The target was the ribosome maturation factor RimP C-terminal domain-containing protein of Aneurinibacillus migulanus, possibly a single domain of it. The binder was a 124-residue nanobody.

Target sequence: MGFKKAHMNRMSSVFQSHIGKNVKIKTKDRKIHEGYIEKIDNENVYVAVPRTKKAEKKIKTNGNRFRRRHFTSTVVPLTSIGAFWLD

Starting nanobody: QVQLQESGGGLVQAGGSLRLSCAASEHSSRIHTMGWFRQAPGKEREFVAAIFWDDGSTYYADSVKGRFTISRDNAKRTQYLQMSSLKPEDTAVYYCAASRAVIDPSSSEEYDYWGQGTQVTVSS

The site combined the target's N-terminal loop and helix, including F3, H7 and R10, with strand residues K26 and G82 to W85. Numbering runs sequentially along each chain, not by antibody convention. All structures and mutation effects were inferred computationally, not measured.

## Step 1: CDR2 and CDR3

Before F52H, Y59W and D104F, binder F52 grazed target R10 and Y59 rested against it, while D104 contacted target H7, partly through a backbone hydrogen bond. The variant was predicted to be a weaker binder than the starting design. H52 hydrogen-bonded to R10 and both larger side chains gained packing, but the backbones of binder residues 103 and 104 lost their bonds to H7, possibly outweighing those gains.

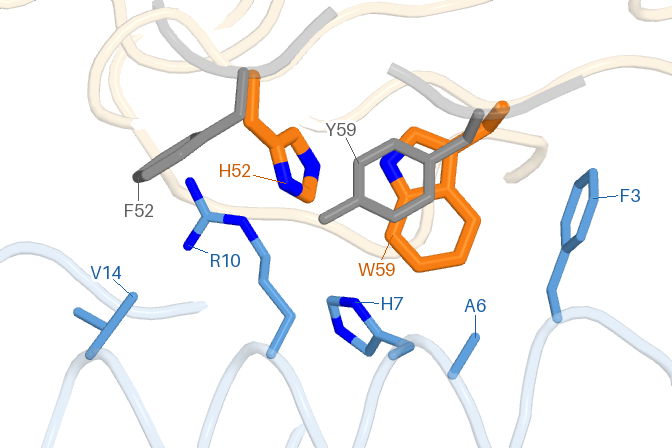
Y59W and F52H near target F3, H7 and R10, with old side chains gray, new ones orange and target residues blue. Only one of the repeated predictions is pictured each time, with dashes for its possible hydrogen bonds; only those that persist from model to model count as bonds in the text.

## Step 2: Aliphatic side chains

F52I and Y59L replaced the aromatics beside target R10, and V102A shortened a residue that packed against target F84 and hydrogen-bonded with it, backbone to backbone. The combination was predicted to be unfavorable for binding. A102 kept both interactions, but I52 disengaged, L59 shifted to target F3, and binder E110 lost its salt bridge to target K26, all plausible costs.

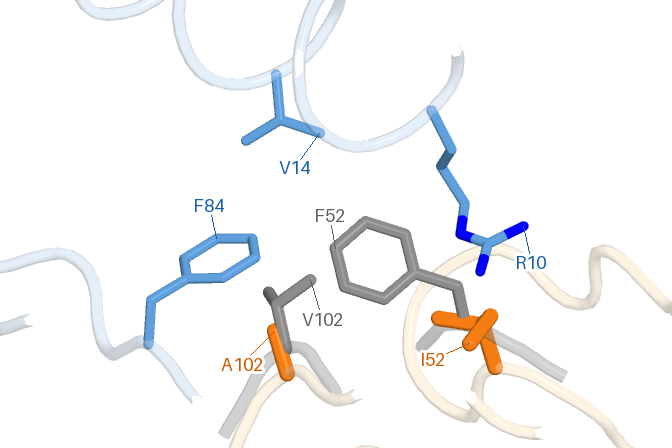
V102A and F52I near target R10, V14 and F84.

## Step 3: Positions 52, 101 and 103

F52N, A101S and I103P altered residues touching target R10, W85 and A83, respectively. The modelled complex showed impaired binding, with no reliable placement of the nanobody. Proline restricts the backbone and may have disturbed the bond from residue 103 to target H7, though its effect was not isolated.

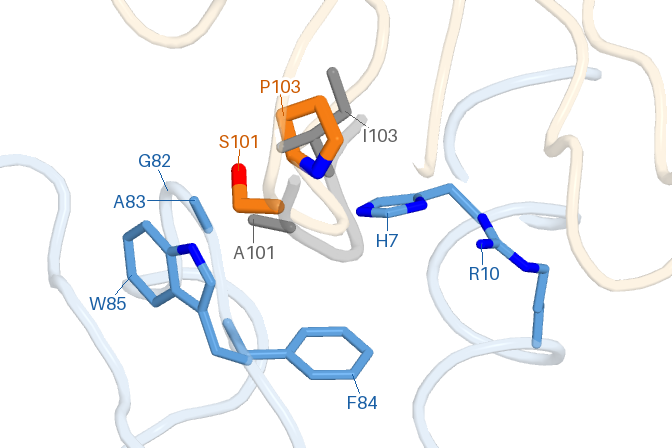
I103P and A101S near target H7, A83 and W85.

## Step 4: Positions 101, 102 and 105

A101N, V102G and P105V changed the CDR3 contacts with target W85 and F84 and a proline grazing target H7. The variant was predicted to be strongly affinity-lowering. Its pose was uncertain; adding glycine and removing proline may have loosened the loop.

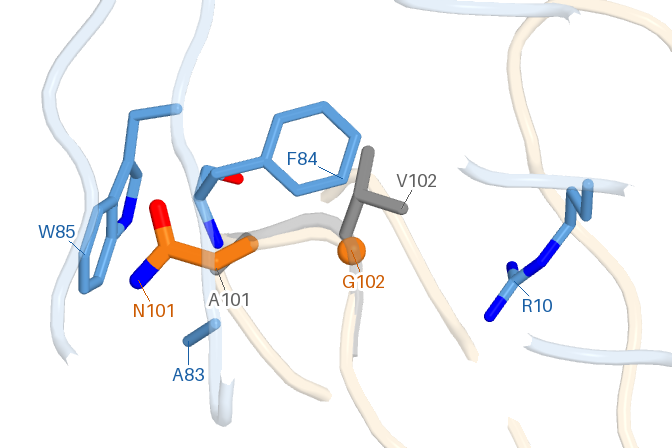
A101N and V102G overlaid on the earlier pose, near target F84 and W85.

## Step 5: Positions 101 to 103

A101I, V102A and I103L reshaped the stretch lying against target W85, F84 and A83. Binding was expected to be greatly diminished. No dependable pose emerged, suggesting that hydrophobicity alone did not suffice along this strand.

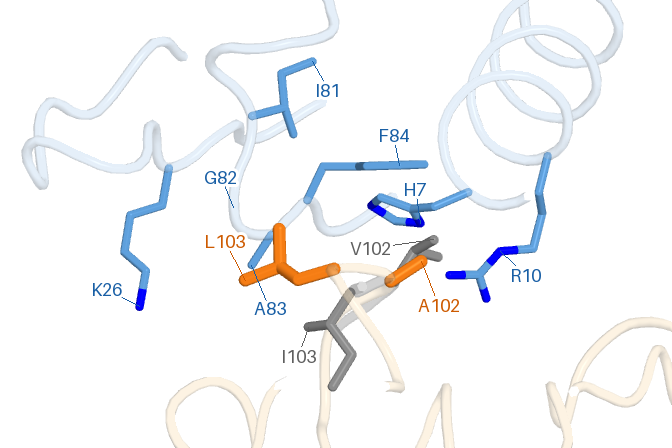
I103L and V102A overlaid on the earlier pose, near target A83 and F84.

## Step 6: Position 52

F52D put an acid in place of the ring that brushed target R10. This variant was predicted to bind more weakly than the running best. Although aspartate can pair with arginine, the geometry was too uncertain to establish a salt bridge or explain the decline.

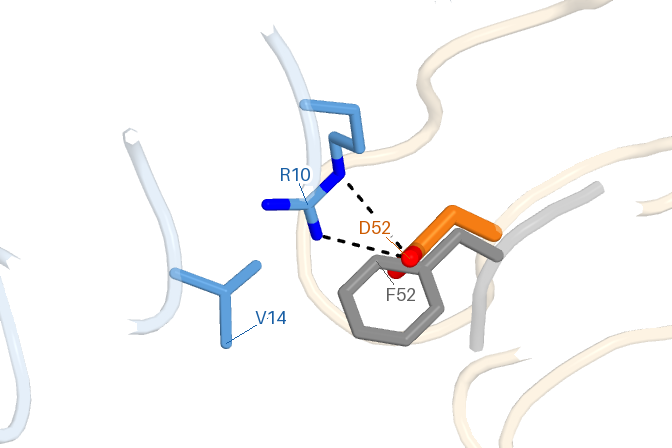
F52D near target R10 and V14.

## Step 7: Positions 104, 106 and 107

D104G and S106D replaced residues contacting target H7 and F3, and S107A changed one without a steady partner. The set was computed to be highly unfavorable for binding. The nanobody could not be placed reliably, perhaps reflecting a more flexible loop or a charge beside hydrophobic F3.

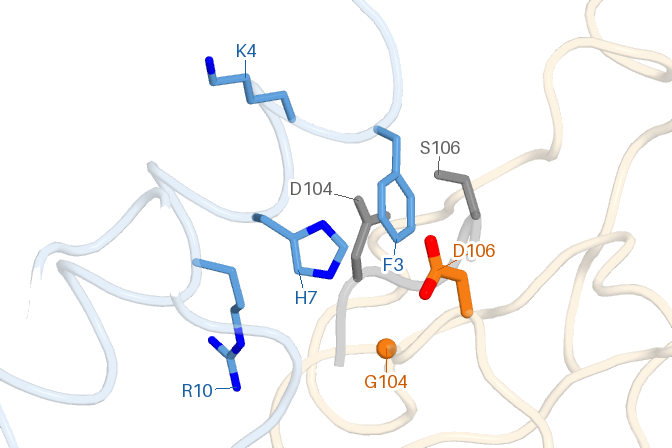
D104G and S106D near target F3, K4 and H7.

## Step 8: Positions 103, 105 and 109

Before I103D, P105V and E109D, the isoleucine lay against target A83, the proline grazed target H7, and the glutamate had no stable contact. The modelled complex showed severely impaired binding and no settled pose. Burying a charge against A83 was one possible cause.

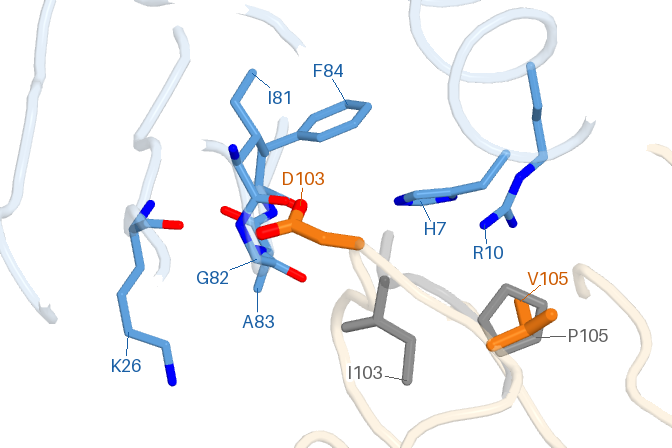
I103D and P105V overlaid on the earlier pose, near target H7 and A83.

## Step 9: Position 101

A101P alone changed the alanine resting on target W85. It was predicted to be strongly affinity-lowering. No trustworthy contacts emerged, but proline's constraints may have disrupted the adjacent backbone pairing of binder V102 with target F84.

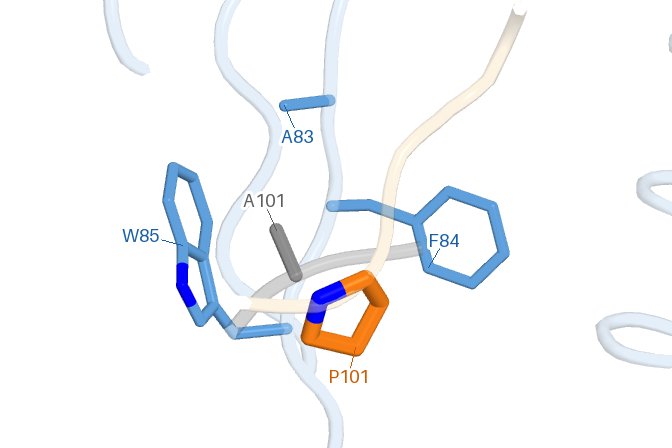
A101P overlaid on the earlier pose, near target A83, F84 and W85.

## Step 10: Positions 100, 102 and 105

R100L and P105L replaced marginal contacts with target W85 and H7, while V102I enlarged the partner of target F84. Binding was expected to be diminished. I102 kept the F84 pairing and reached target V14, L100 still grazed W85, and L105 lost contact. These small shifts did not clearly explain the result.

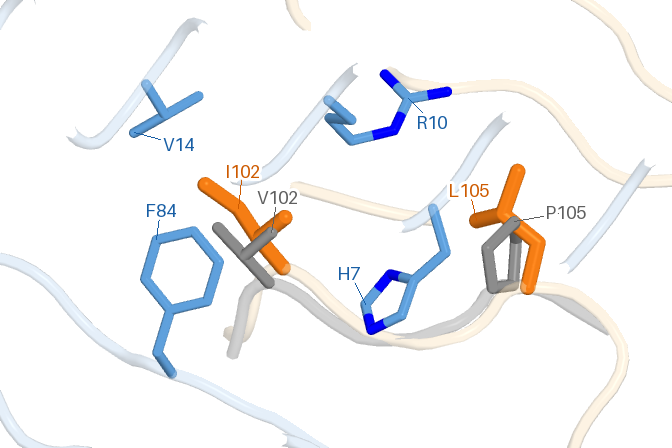
V102I and P105L near target H7, V14 and F84.

## Step 11: Positions 104, 106 and 107

D104E lengthened the acid beside target H7, S106G removed a side chain touching target F3, and S107L enlarged an unengaged residue. The variant was predicted to be a stronger binder and became the running best. G106 made no steady contact. E104 traded its H7 hydrogen bond for a backbone bond with target G82 and formed a salt bridge to target K28, while L107 packed against both. This wider footprint probably helped, though no mutation was isolated.

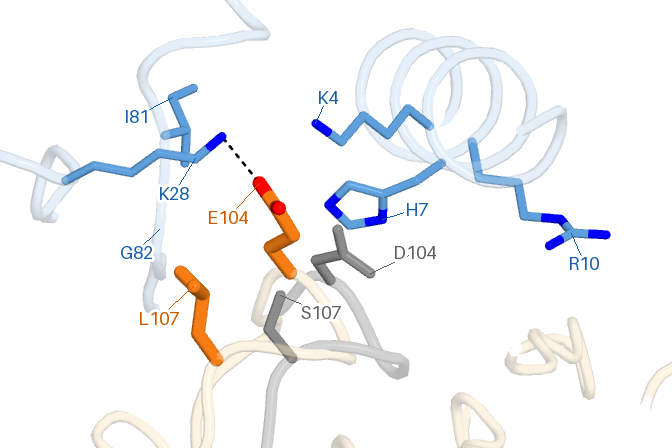
D104E and S107L near target H7, K28 and G82.

## Step 12: Position 102

V102A, now alone, trimmed the side chain on target F84. It was predicted to be roughly neutral for binding, and valine was retained. Alanine preserved both packing and the backbone hydrogen bond, suggesting that valine's branches contributed little.

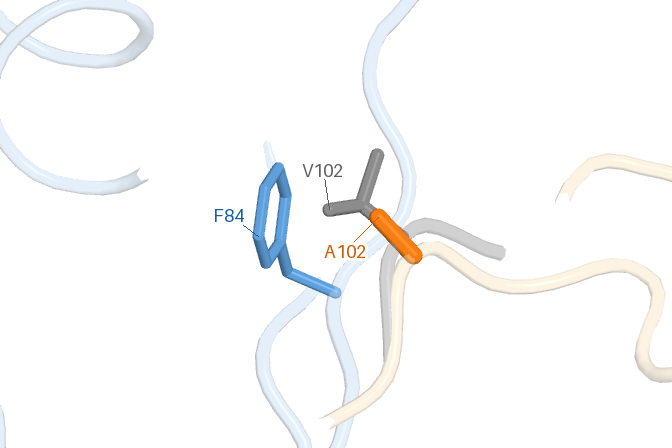
V102A beside target F84.

## Step 13: Positions 59, 101 and 102

Y59W enlarged a ring now touching target F3, A6 and H7, while A101D and V102T made the partners of target W85 and F84 polar. Predicted binding was severely impaired, and the pose was unresolved. Polar groups, particularly a charged one, may have suited these aromatic neighbors poorly.

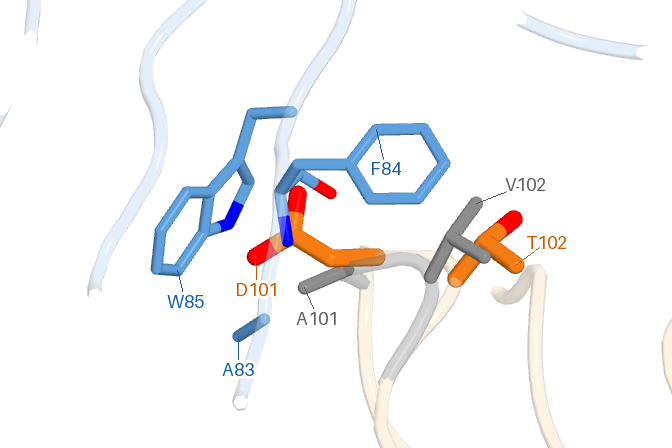
V102T and A101D overlaid on the earlier pose, near target F84 and W85.

## Step 14: Position 52

F52M replaced a ring that now lay against target H7. The mutation was predicted to be affinity-enhancing and was carried forward. M52 packed against target R10. Its flexible, unbranched chain may have fitted along the arginine better than the rings, branched chain or short polar groups tried earlier.

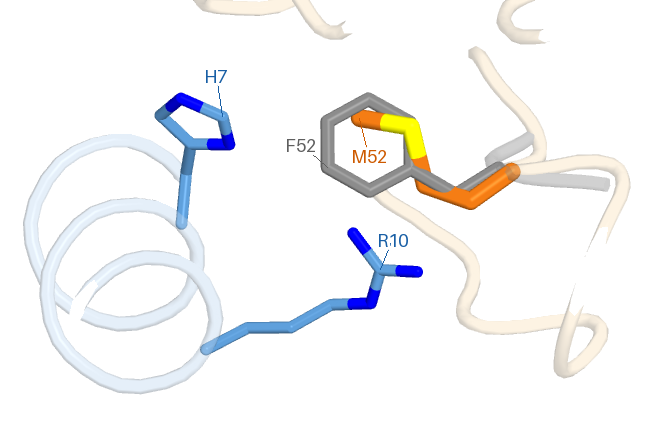
F52M near target H7 and R10.

## Step 15: Position 104

E104Y replaced the glutamate engaging target H7, K28 and G82. It was predicted to be unfavorable for binding. Tyrosine kept the H7 packing and G82 bond and reached target F3, but gave up the K28 salt bridge. Binder Y59 and P105 also lost helix contacts, and together these losses probably exceeded the gain.

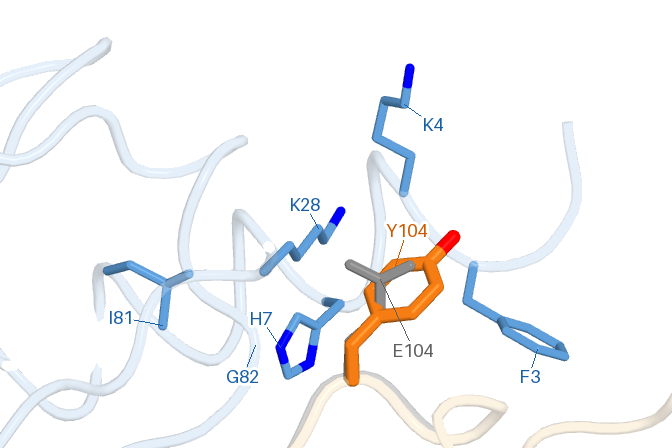
E104Y near target F3, H7, K28 and G82.

## Step 16: Positions 33, 104 and 107

E104Y was combined with T33A, at a CDR1 position without steady contact, and L107A, which shortened the leucine on target K28 and G82. The modelled complex showed improved binding, and all three were kept.

Neither alanine steadily touched the target. Y104 now packed against target F3, K4 and H7 and hydrogen-bonded to the F3 backbone. The backbones of binder residues 103 and 104 bonded to H7 again, and binder R30 gained a salt bridge to target D87. Since E104Y alone had fared worse, one or both alanines mattered, perhaps by letting the loop settle toward the helix.

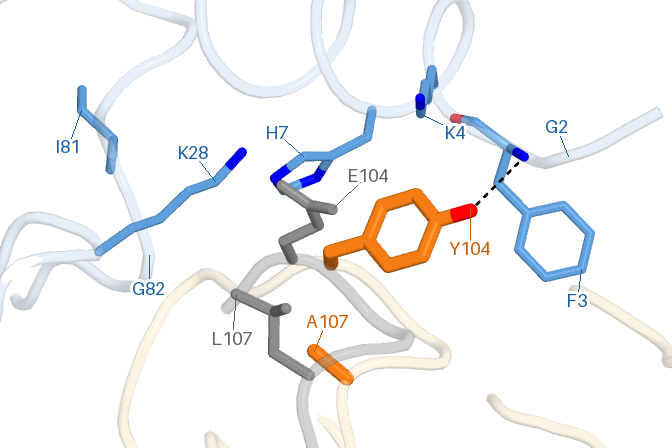
E104Y and L107A near target F3, K4, H7 and K28.

## Step 17: Positions 101, 102 and 104

A101G and V102A trimmed the partners of target W85 and F84, and Y104D removed the ring on target F3, K4 and H7. The variant was predicted to be strongly affinity-lowering and had no reliable pose. As V102A had been tolerated earlier, reduced packing at 101 or 104 was the likelier cause.

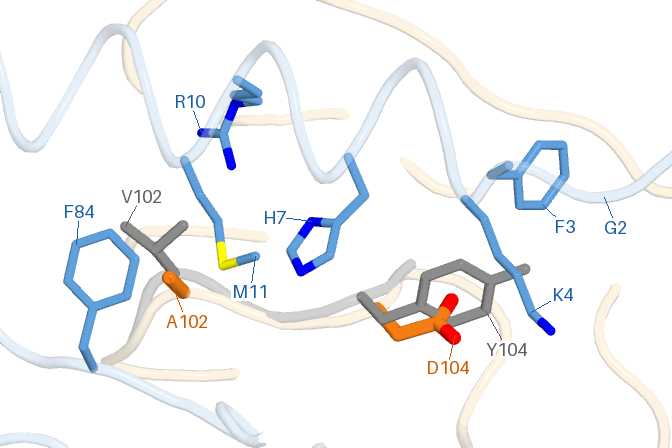
Y104D and V102A overlaid on the earlier pose, near target F3, H7 and F84.

## Step 18: Positions 30, 54 and 104

R30L, D54N and Y104S changed the partner of target D87, an acid grazing target R10 and V14, and the tyrosine against the helix. Binding was expected to be greatly diminished. N54 still brushed R10 and S104 held target H7, but the D87 salt bridge and the ring's contacts with target F3 and K4 disappeared. Either loss could have contributed.

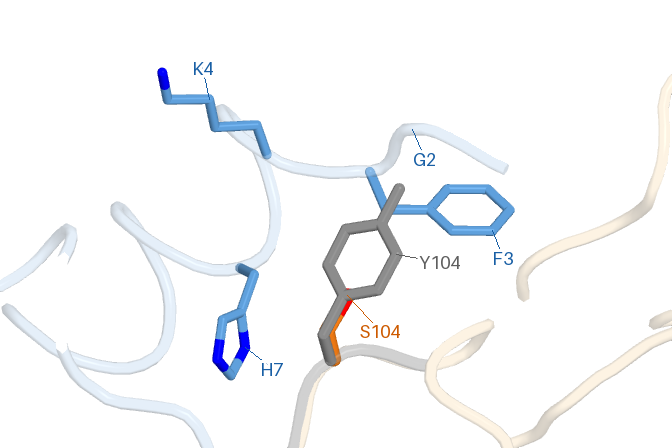
Y104S near target F3, K4 and H7.

## Step 19: Positions 30, 100 and 110

R30L and E110N removed the charges paired with target D87 and K26, while R100Y changed a residue skimming target W85. The variant was predicted to be a far weaker binder than the running best. Its placement was uncertain, plausibly because neither salt bridge could form.

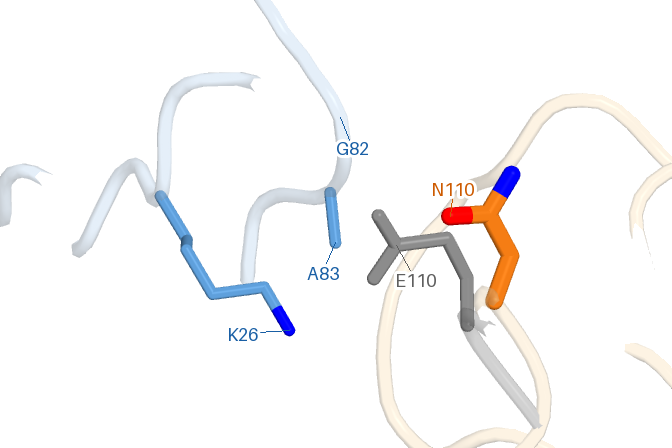
E110N overlaid on the earlier pose, near target K26, G82 and A83.

## Final design and target preferences

The best design came from step 16 and carried T33A, F52M, D104Y, S106G and S107A relative to the start. Its predicted binding was far better, and its interface was modelled with confidence.

Final nanobody: QVQLQESGGGLVQAGGSLRLSCAASEHSSRIHAMGWFRQAPGKEREFVAAIMWDDGSTYYADSVKGRFTISRDNAKRTQYLQMSSLKPEDTAVYYCAASRAVIYPGASEEYDYWGQGTQVTVSS

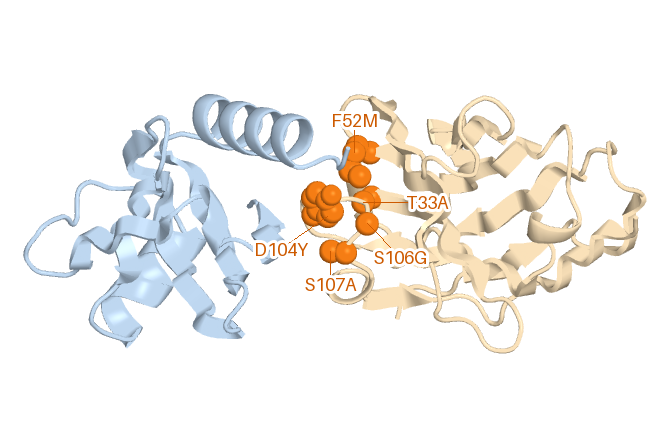
The final complex, with the target pale blue, the binder pale orange and side chains differing from the start as orange spheres.

The predictions favored a CDR3 bridging the target's strand and helix: small A101 against target W85, valine or alanine at 102 pairing with the target F84 backbone, and hydrophobic I103 on target A83 with its backbone bonded to target H7. Tyrosine at 104 covered target F3, K4 and H7, but was favored only alongside the alanines at 33 and 107. Around this core, binder F47, Y59 and P105 packed against F3, flexible M52 met target R10, and binder R30 and E110 supplied opposite charges for target D87 and K26.

The predictions disfavored proline at 101 and aspartate at 52, as well as combinations that made positions 101 to 103 polar, removed the Y104 ring, or neutralized the two flanking charges.